The target is a nuclear transport factor 2 family protein from Streptomycetaceae. Its site spans several helices and the neighbouring strands and loops, which an 87-residue minibinder meets mainly through its own strands and C-terminal tail.

Target sequence: MSHEQQRSAVEVFQRFLEASVNNDWDAVADSYAEDVVVEIPFAPPGVPVATRGREVLRARFHGAAGIRRFTGSSDVVITRSDDPEVIFAEYQLLGAAVATGKAFASRYVMRLTVRDGLIVHSRDYSNPIATAVALDRVPELLAALTNNQGSQGGQGDQG

Starting binder: DIDKVPAASFEKKDPKDGDLKIVYMYRYENKKGEDIVVFKLVYTDGDMKPMKFEKKEDETVKDVIEKALKEVGEDLKDFKFKPIIFI

Predicted complex (target, then binder):
Amino acid sequence: MSHEQQRSAVEVFQRFLEASVNNDWDAVADSYAEDVVVEIPFAPPGVPVATRGREVLRARFHGAAGIRRFTGSSDVVITRSDDPEVIFAEYQLLGAAVATGKAFASRYVMRLTVRDGLIVHSRDYSNPIATAVALDRVPELLAALTNNQGSQGGQGDQG
Amino acid sequence: DIDKVPAASFEKKDPKDGDLKIVYMYRYENKKGEDIVVFKLVYTDGDMKPMKFEKKEDETVKDVIEKALKEVGEDLKDFKFKPIIFI
Repeated sequence: MSHEQQRSAVEVFQRFLEASVNNDWDAVADSYAEDVVVEIPFAPPGVPVATRGREVLRARFHGAAGIRRFTGSSDVVITRSDDPEVIFAEYQLLGAAVATGKAFASRYVMRLTVRDGLIVHSRDYSNPIATAVALDRVPELLAALTNNQGSQGGQGDQG
Repeated sequence: DIDKVPAASFEKKDPKDGDLKIVYMYRYENKKGEDIVVFKLVYTDGDMKPMKFEKKEDETVKDVIEKALKEVGEDLKDFKFKPIIFI
């Protein structure tokens, strides 16, 4: 019996969410396989649509800590698939913008594949418009869109 | 100002097929107090390469970026800097 096989996809997600609401970005990063691929299909311009590598994600999570801090979660619904490695998680993260103290709620759908107790692939769906409103970055989003990077989106991670 | 942002991107001005297209940079201080700079290099063919550095106190962020680009045969002057606003 190995430790990797003791954690289901649901258990891995629950630990990921707990780490997120505690702003423990190293614990969040350590939920992922070293060579993970994370996709953000609705990424706005300037945010990468795909990111490979746990250490890239770790650095990104720490960088995001300078912009917003999470305070809790709500509305968690976990849906299993026919593949025990693959689940969908719907959830809301509650937080505040660092610069202003303004409270926000961000809603997500995450499709994740867990293998050997680690996330090896995820698709992170969020609302980039709601994020821009929450963080007072609407003018920056509009500038990025009008500088013609279009609907291709950038490449990046969840906010 | 590149020394003050936790994340940035650099787009190559006129990439050819097979060239480096865009570089993403992320910075953070780890639990040991080390200043960590991580790069994600994205090529025109979709290939992605990570790189990681510890920034020393006598280096600027620009020094680290130039060092990273030199390792892959690139020059920072061929790129446009854009800070990343959304993470």

None of these binders has been made or assayed; structures and outcomes alike are computed. Each variant is built on the incumbent, the best design so far, and its substitutions carry forward only if it takes over. Target residues are marked as such; all others are the binder's.

## Variant 1

Problem: How does phenylalanine in place of Tyr26 fare against the starting design?

Solution: It is predicted to fare better and becomes the incumbent. Both rings pack from strand 2 against target Val56, Ala59 and Arg60, though the pose shifts. Losing the hydroxyl may suit this largely nonpolar patch.

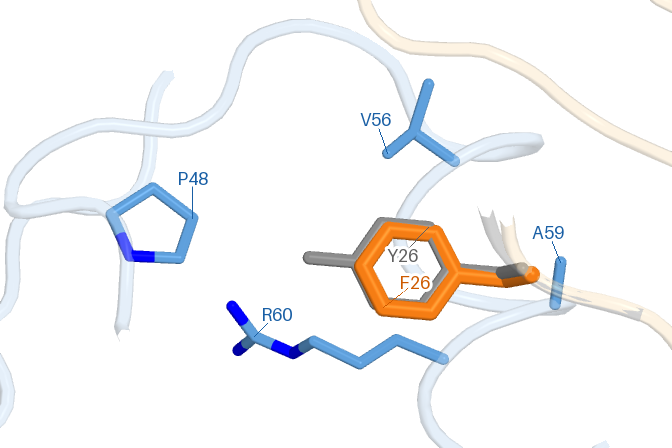
Phenylalanine (orange) in place of Tyr26 (gray), with target Pro48, Val56, Ala59 and Arg60 in blue. Throughout, dashed lines are the polar contacts of just the one model drawn; only those that persist from model to model count as bonds in the text.

## Variant 2

Problem: Does binding get worse or better with arginine in place of Lys40 and leucine in place of both Lys80 and Phe86?

Solution: Far worse, by prediction, and no reliable pose emerges. Only Lys40, on strand 3, had steady contacts, hydrogen-bonding to target Thr51 and the target Ala50 backbone. Bulkier arginine may disturb these, but its effect is not isolated.

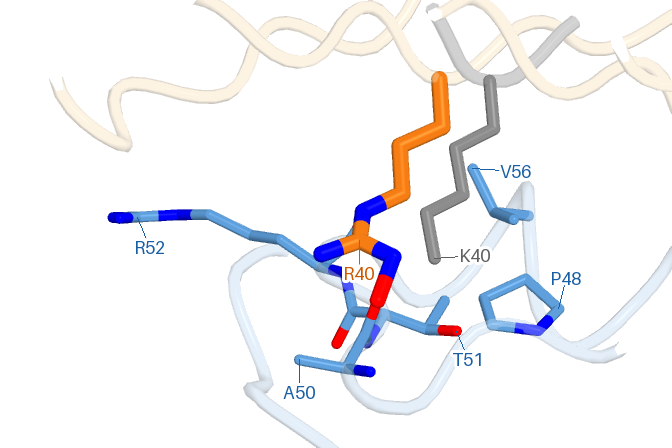
Arginine in place of Lys40, near target Ala50, Thr51 and Arg52.

## Variant 3

Problem: Would the binder bind better or worse with leucine in place of Arg27, tryptophan in place of Tyr28 and valine in place of Ile85?

Solution: Worse, according to the prediction, which cannot place it confidently. Tyr28 lay against target Arg58, Ala59 and His62, while the other two only grazed the target. Tryptophan's bulk is therefore a suspect, though unproven.

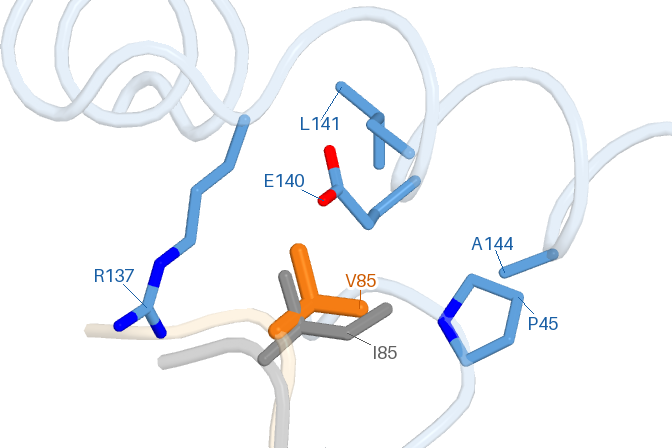
Valine in place of Ile85, near target Arg137 and Glu140.

## Variant 4

Problem: What does asparagine in place of Lys40 do to binding?

Solution: It greatly strengthens predicted binding and is kept. Asparagine retains the hydrogen bond to the target Ala50 backbone and still touches target Thr51, though without bonding to it. Binder Met48 gains packing on target Thr51 and Arg52 and a backbone hydrogen bond to the latter, suggesting that the shorter side chain lets the strands approach.

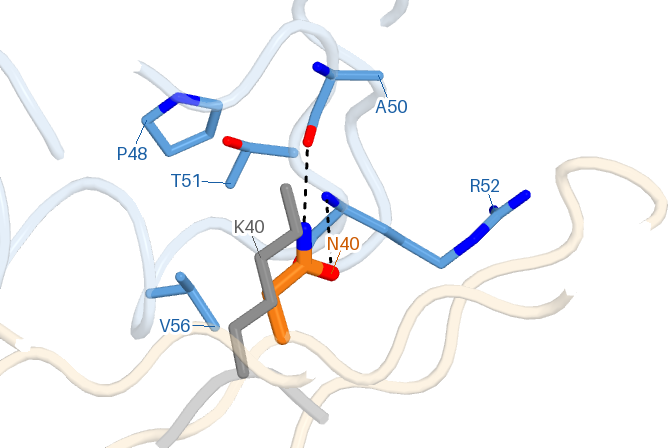
Asparagine in place of Lys40, near target Ala50, Thr51 and Arg52.

## Variant 5

Problem: How does tyrosine in place of Ile85 fare against the incumbent?

Solution: It is predicted to fare worse. This tail residue still meets target Glu140, but its backbone hydrogen bond moves from target Gly46 to target Arg137. Phe86 leaves target Ile67 for other partners and Ile87 loses target Thr131, so the ring may displace the tail.

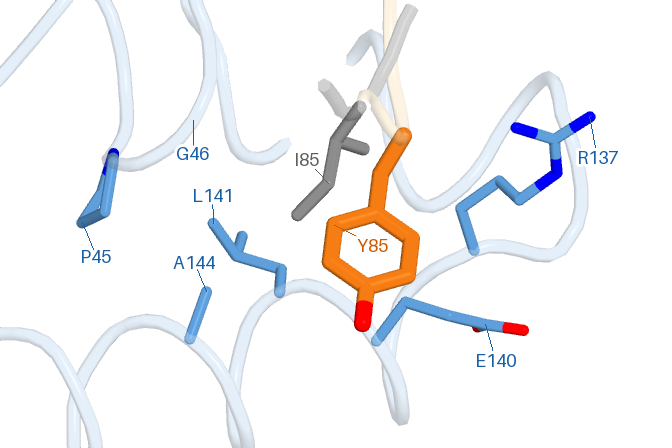
Tyrosine in place of Ile85, near target Gly46, Arg137 and Glu140.

## Variant 6

Problem: Does binding get worse or better with leucine in place of Met48?

Solution: Most likely neither, as modelled. On strand 4, leucine loses target Val37 but preserves packing on target Ala50, Thr51 and Arg52 and the backbone hydrogen bond, which apparently suffices.

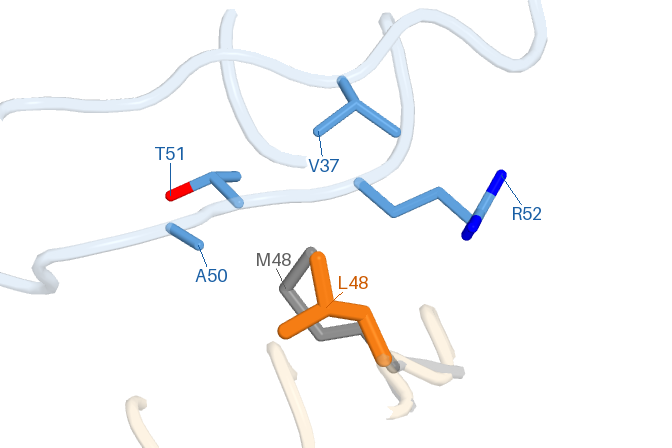
Leucine in place of Met48, near target Val37, Ala50, Thr51 and Arg52.

## Variant 7

Problem: Would binding be better or worse with tyrosine in place of Phe39, tryptophan in place of Asp47 and glutamine in place of Pro83?

Solution: Worse, the prediction suggests. None of these positions does more than brush the target, before or after. Ile85 loses its backbone bond to target Gly46, perhaps because removing proline loosens the tail, but the contacts identify no culprit.

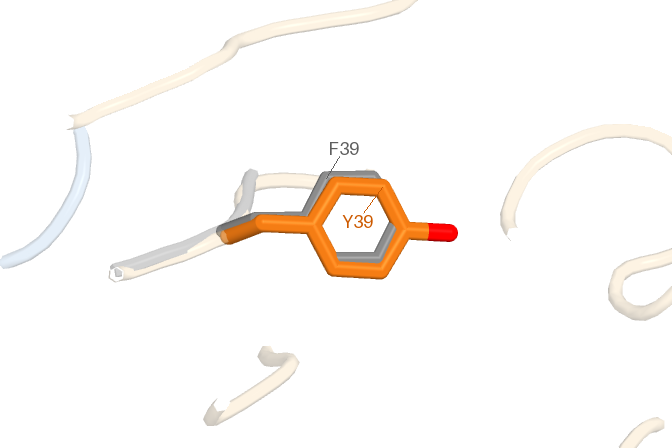
Tyrosine in place of Phe39, with no target residue close enough to draw.

## Variant 8

Problem: What does methionine in place of Ile84 do to binding?

Solution: Nothing notable; predicted binding holds steady. This tail position trades a glancing contact with target Gly46 for packing on target Pro48, without evident benefit.

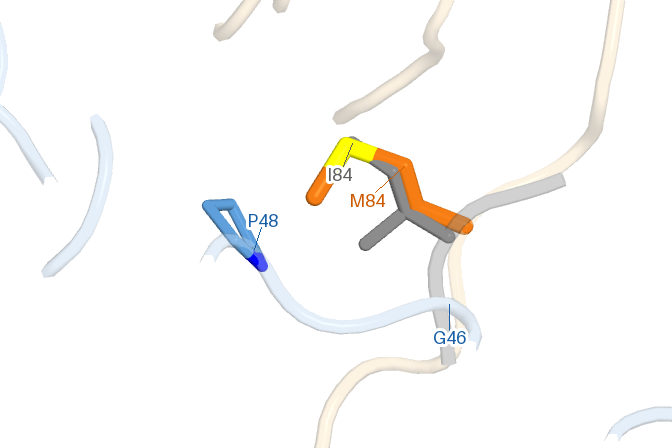
Methionine in place of Ile84, near target Gly46 and Pro48.

## Variant 9

Problem: How does glutamate in place of Asp47 fare against the incumbent?

Solution: It is predicted to fare about equally. The charge is unchanged, and neither side chain makes lasting contact with the target from strand 4.

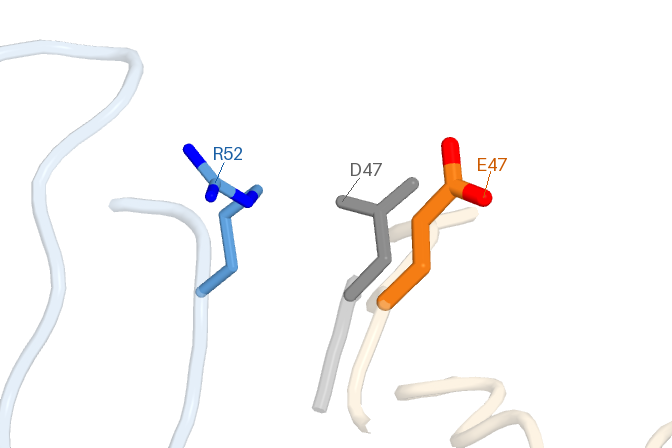
Glutamate in place of Asp47, near target Arg52.

## Variant 10

Problem: Does binding get worse or better with leucine in place of Tyr28, valine in place of Phe39 and tyrosine in place of Ile87?

Solution: Far worse, as computed. Position 28 loses target Arg58, position 39 stays marginal, and Tyr87 leaves target Pro128 and Ala132 for a patch including target Pro44, Val47 and Leu141. Asn40 also loses its bond to target Ala50. The blame cannot be apportioned.

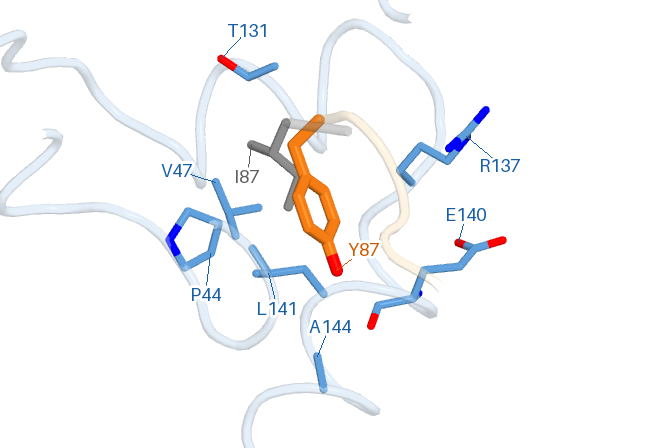
Tyrosine in place of Ile87, near target Pro44, Val47, Thr131 and Leu141.

## Variant 11

Problem: Would binding be better or worse with leucine in place of Phe86?

Solution: Neither; it is expected to be similar. Leucine gives up target Ala64 but holds target Ile67, so this tail position seems not to need a ring.

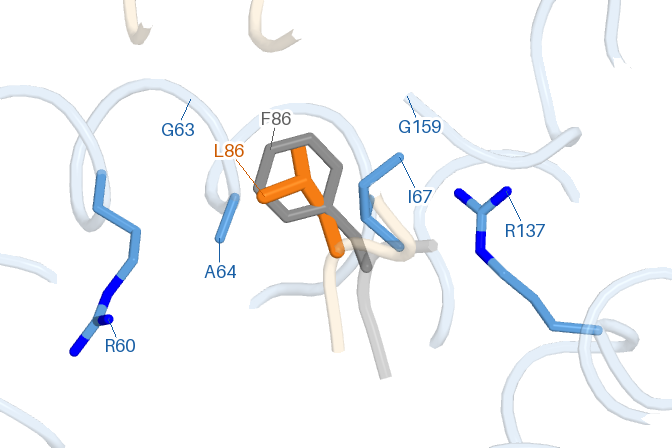
Leucine in place of Phe86, near target Ala64 and Ile67.

## Variant 12

Problem: What does glutamine in place of Val38 do to binding?

Solution: It sharply weakens predicted binding. Valine, on strand 3, rested on target Val56 and Ala59; glutamine keeps only the latter. The pose shifts, taking Phe26 off target Val56 and Tyr28 off target Arg58 and Ala59. A longer, polar side chain probably fits this nonpolar spot poorly.

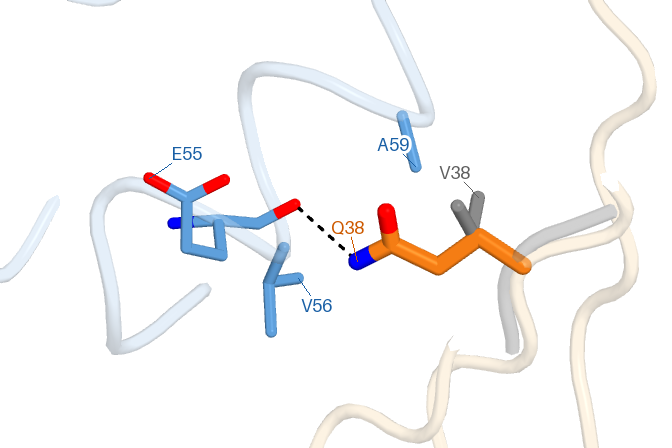
Glutamine in place of Val38, near target Glu55, Val56 and Ala59, with the old binder laid onto the new pose.

## Variant 13

Problem: How does the binder fare with glutamate in place of Tyr28, arginine in place of Lys31 and threonine in place of Ile85?

Solution: It is predicted to fare far worse, with no dependable pose. Lys31 only skimmed target Asp26, whereas Tyr28 covered target Arg58, Ala59 and His62, and Ile85 met target Gly46 and Glu140. Lost aromatic or aliphatic packing is a plausible cause.

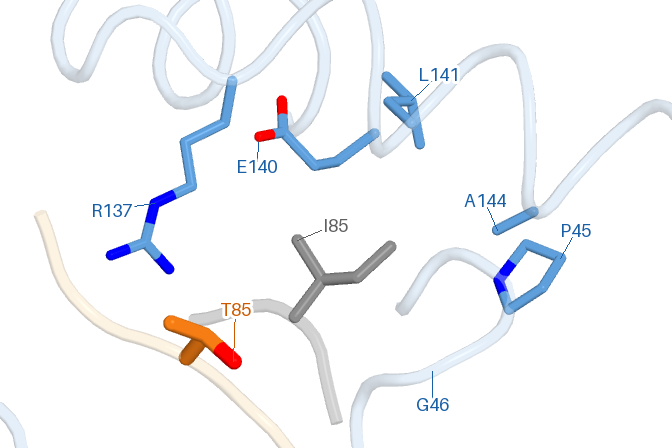
Threonine in place of Ile85, laid onto the earlier pose near target Gly46 and Glu140.

## Variant 14

Problem: Does binding get worse or better with tyrosine in place of Ile84?

Solution: Most likely neither, by prediction. Like methionine, tyrosine reaches target Pro48 where isoleucine grazed target Gly46, suggesting a tolerant position.

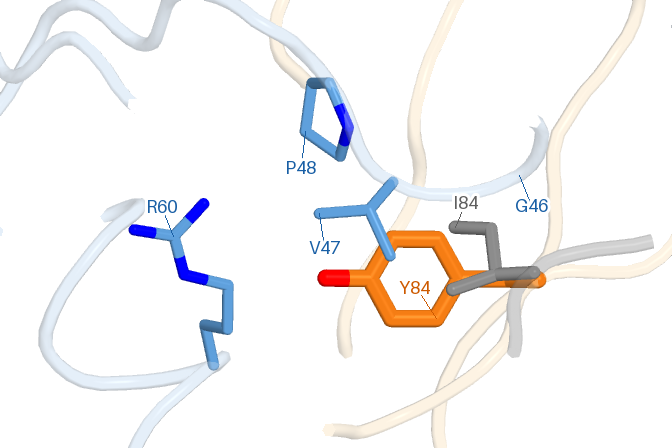
Tyrosine in place of Ile84, near target Gly46 and Pro48.

## Variant 15

Problem: Would binding be better or worse with methionine in place of Phe26?

Solution: Worse, as modelled. Methionine keeps target Arg60 but loses target Val56 and Ala59, and the pose moves. A flexible chain seemingly covers this helix less well than a flat ring.

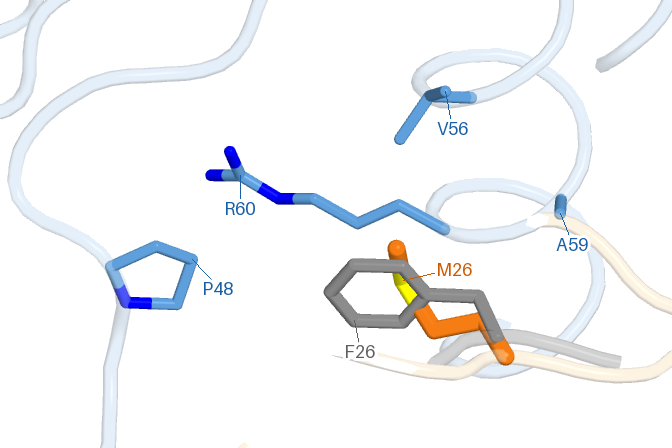
Methionine in place of Phe26, near target Val56, Ala59 and Arg60.

## Variant 16

Problem: What do alanine in place of Val38, leucine in place of Met48 and methionine in place of Ile84 do to binding?

Solution: They strengthen predicted binding, and all are kept. Ala38 retains target Val56 but not Ala59, Leu48 retains target Ala50 and Arg52, and Met84 reaches target Pro48. Lys31 gains a salt bridge to target Asp26, as it also does in some unimproved variants. Leu48 and Met84 were each neutral alone, which points toward the smaller alanine, although a combined effect remains possible.

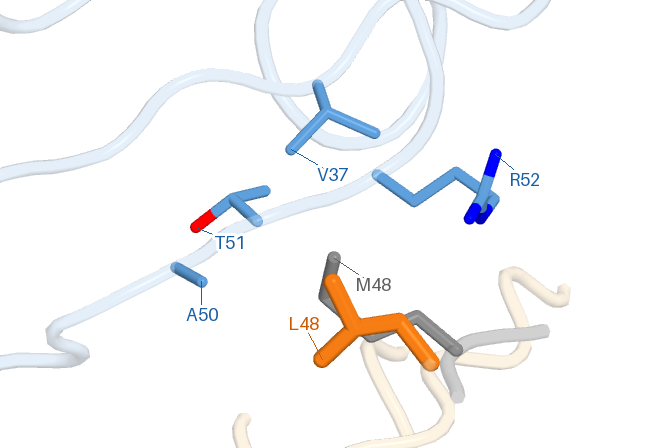
Leucine in place of Met48, near target Ala50, Thr51 and Arg52.

## Variant 17

Problem: How does isoleucine in place of Lys52 fare against the incumbent?

Solution: It is predicted to fare about equally. Both side chains lean on target Glu55 from strand 4. Isoleucine adds target Val56, perhaps offsetting the loss of a positive charge beside the glutamate.

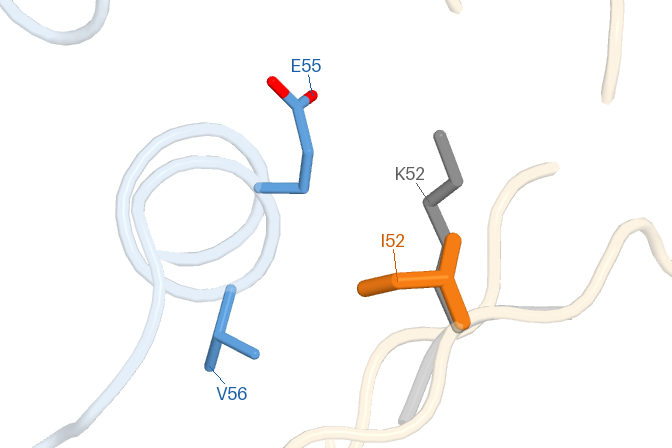
Isoleucine in place of Lys52, near target Glu55 and Val56.

## What the target wants

The best design is variant 16, carrying Phe26, Ala38, Asn40, Leu48 and Met84. It is predicted to bind far better than the start, with a confidently modelled interface.

Final binder: DIDKVPAASFEKKDPKDGDLKIVYMFRYENKKGEDIVAFNLVYTDGDLKPMKFEKKEDETVKDVIEKALKEVGEDLKDFKFKPMIFI

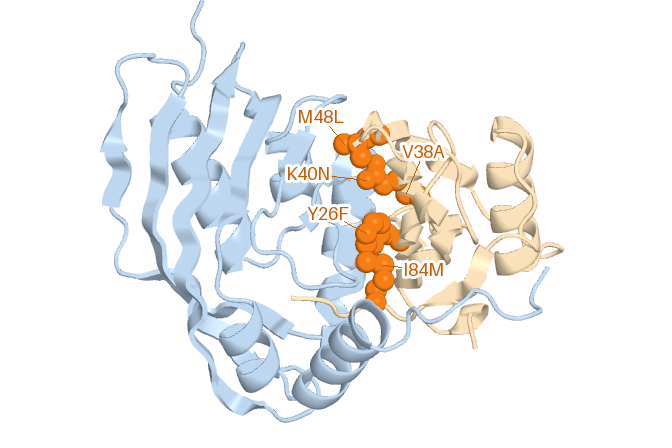
The final complex, with the target pale blue, the binder pale orange and side chains that differ from the start as orange spheres.

The predictions favor a nonpolar face against target Val56 and Ala59, with phenylalanine at binder position 26 and a small side chain at 38. Beside target Ala50 to Arg52, they favor short, polar asparagine at binder position 40 and methionine or leucine at 48. In the tail, 84 is tolerant and 86 accepts phenylalanine or leucine.

They disfavor methionine at 26, glutamine at 38 and tyrosine in place of Ile85. Tyr28 and Ile87 also seem worth preserving, though they were replaced only alongside other substitutions.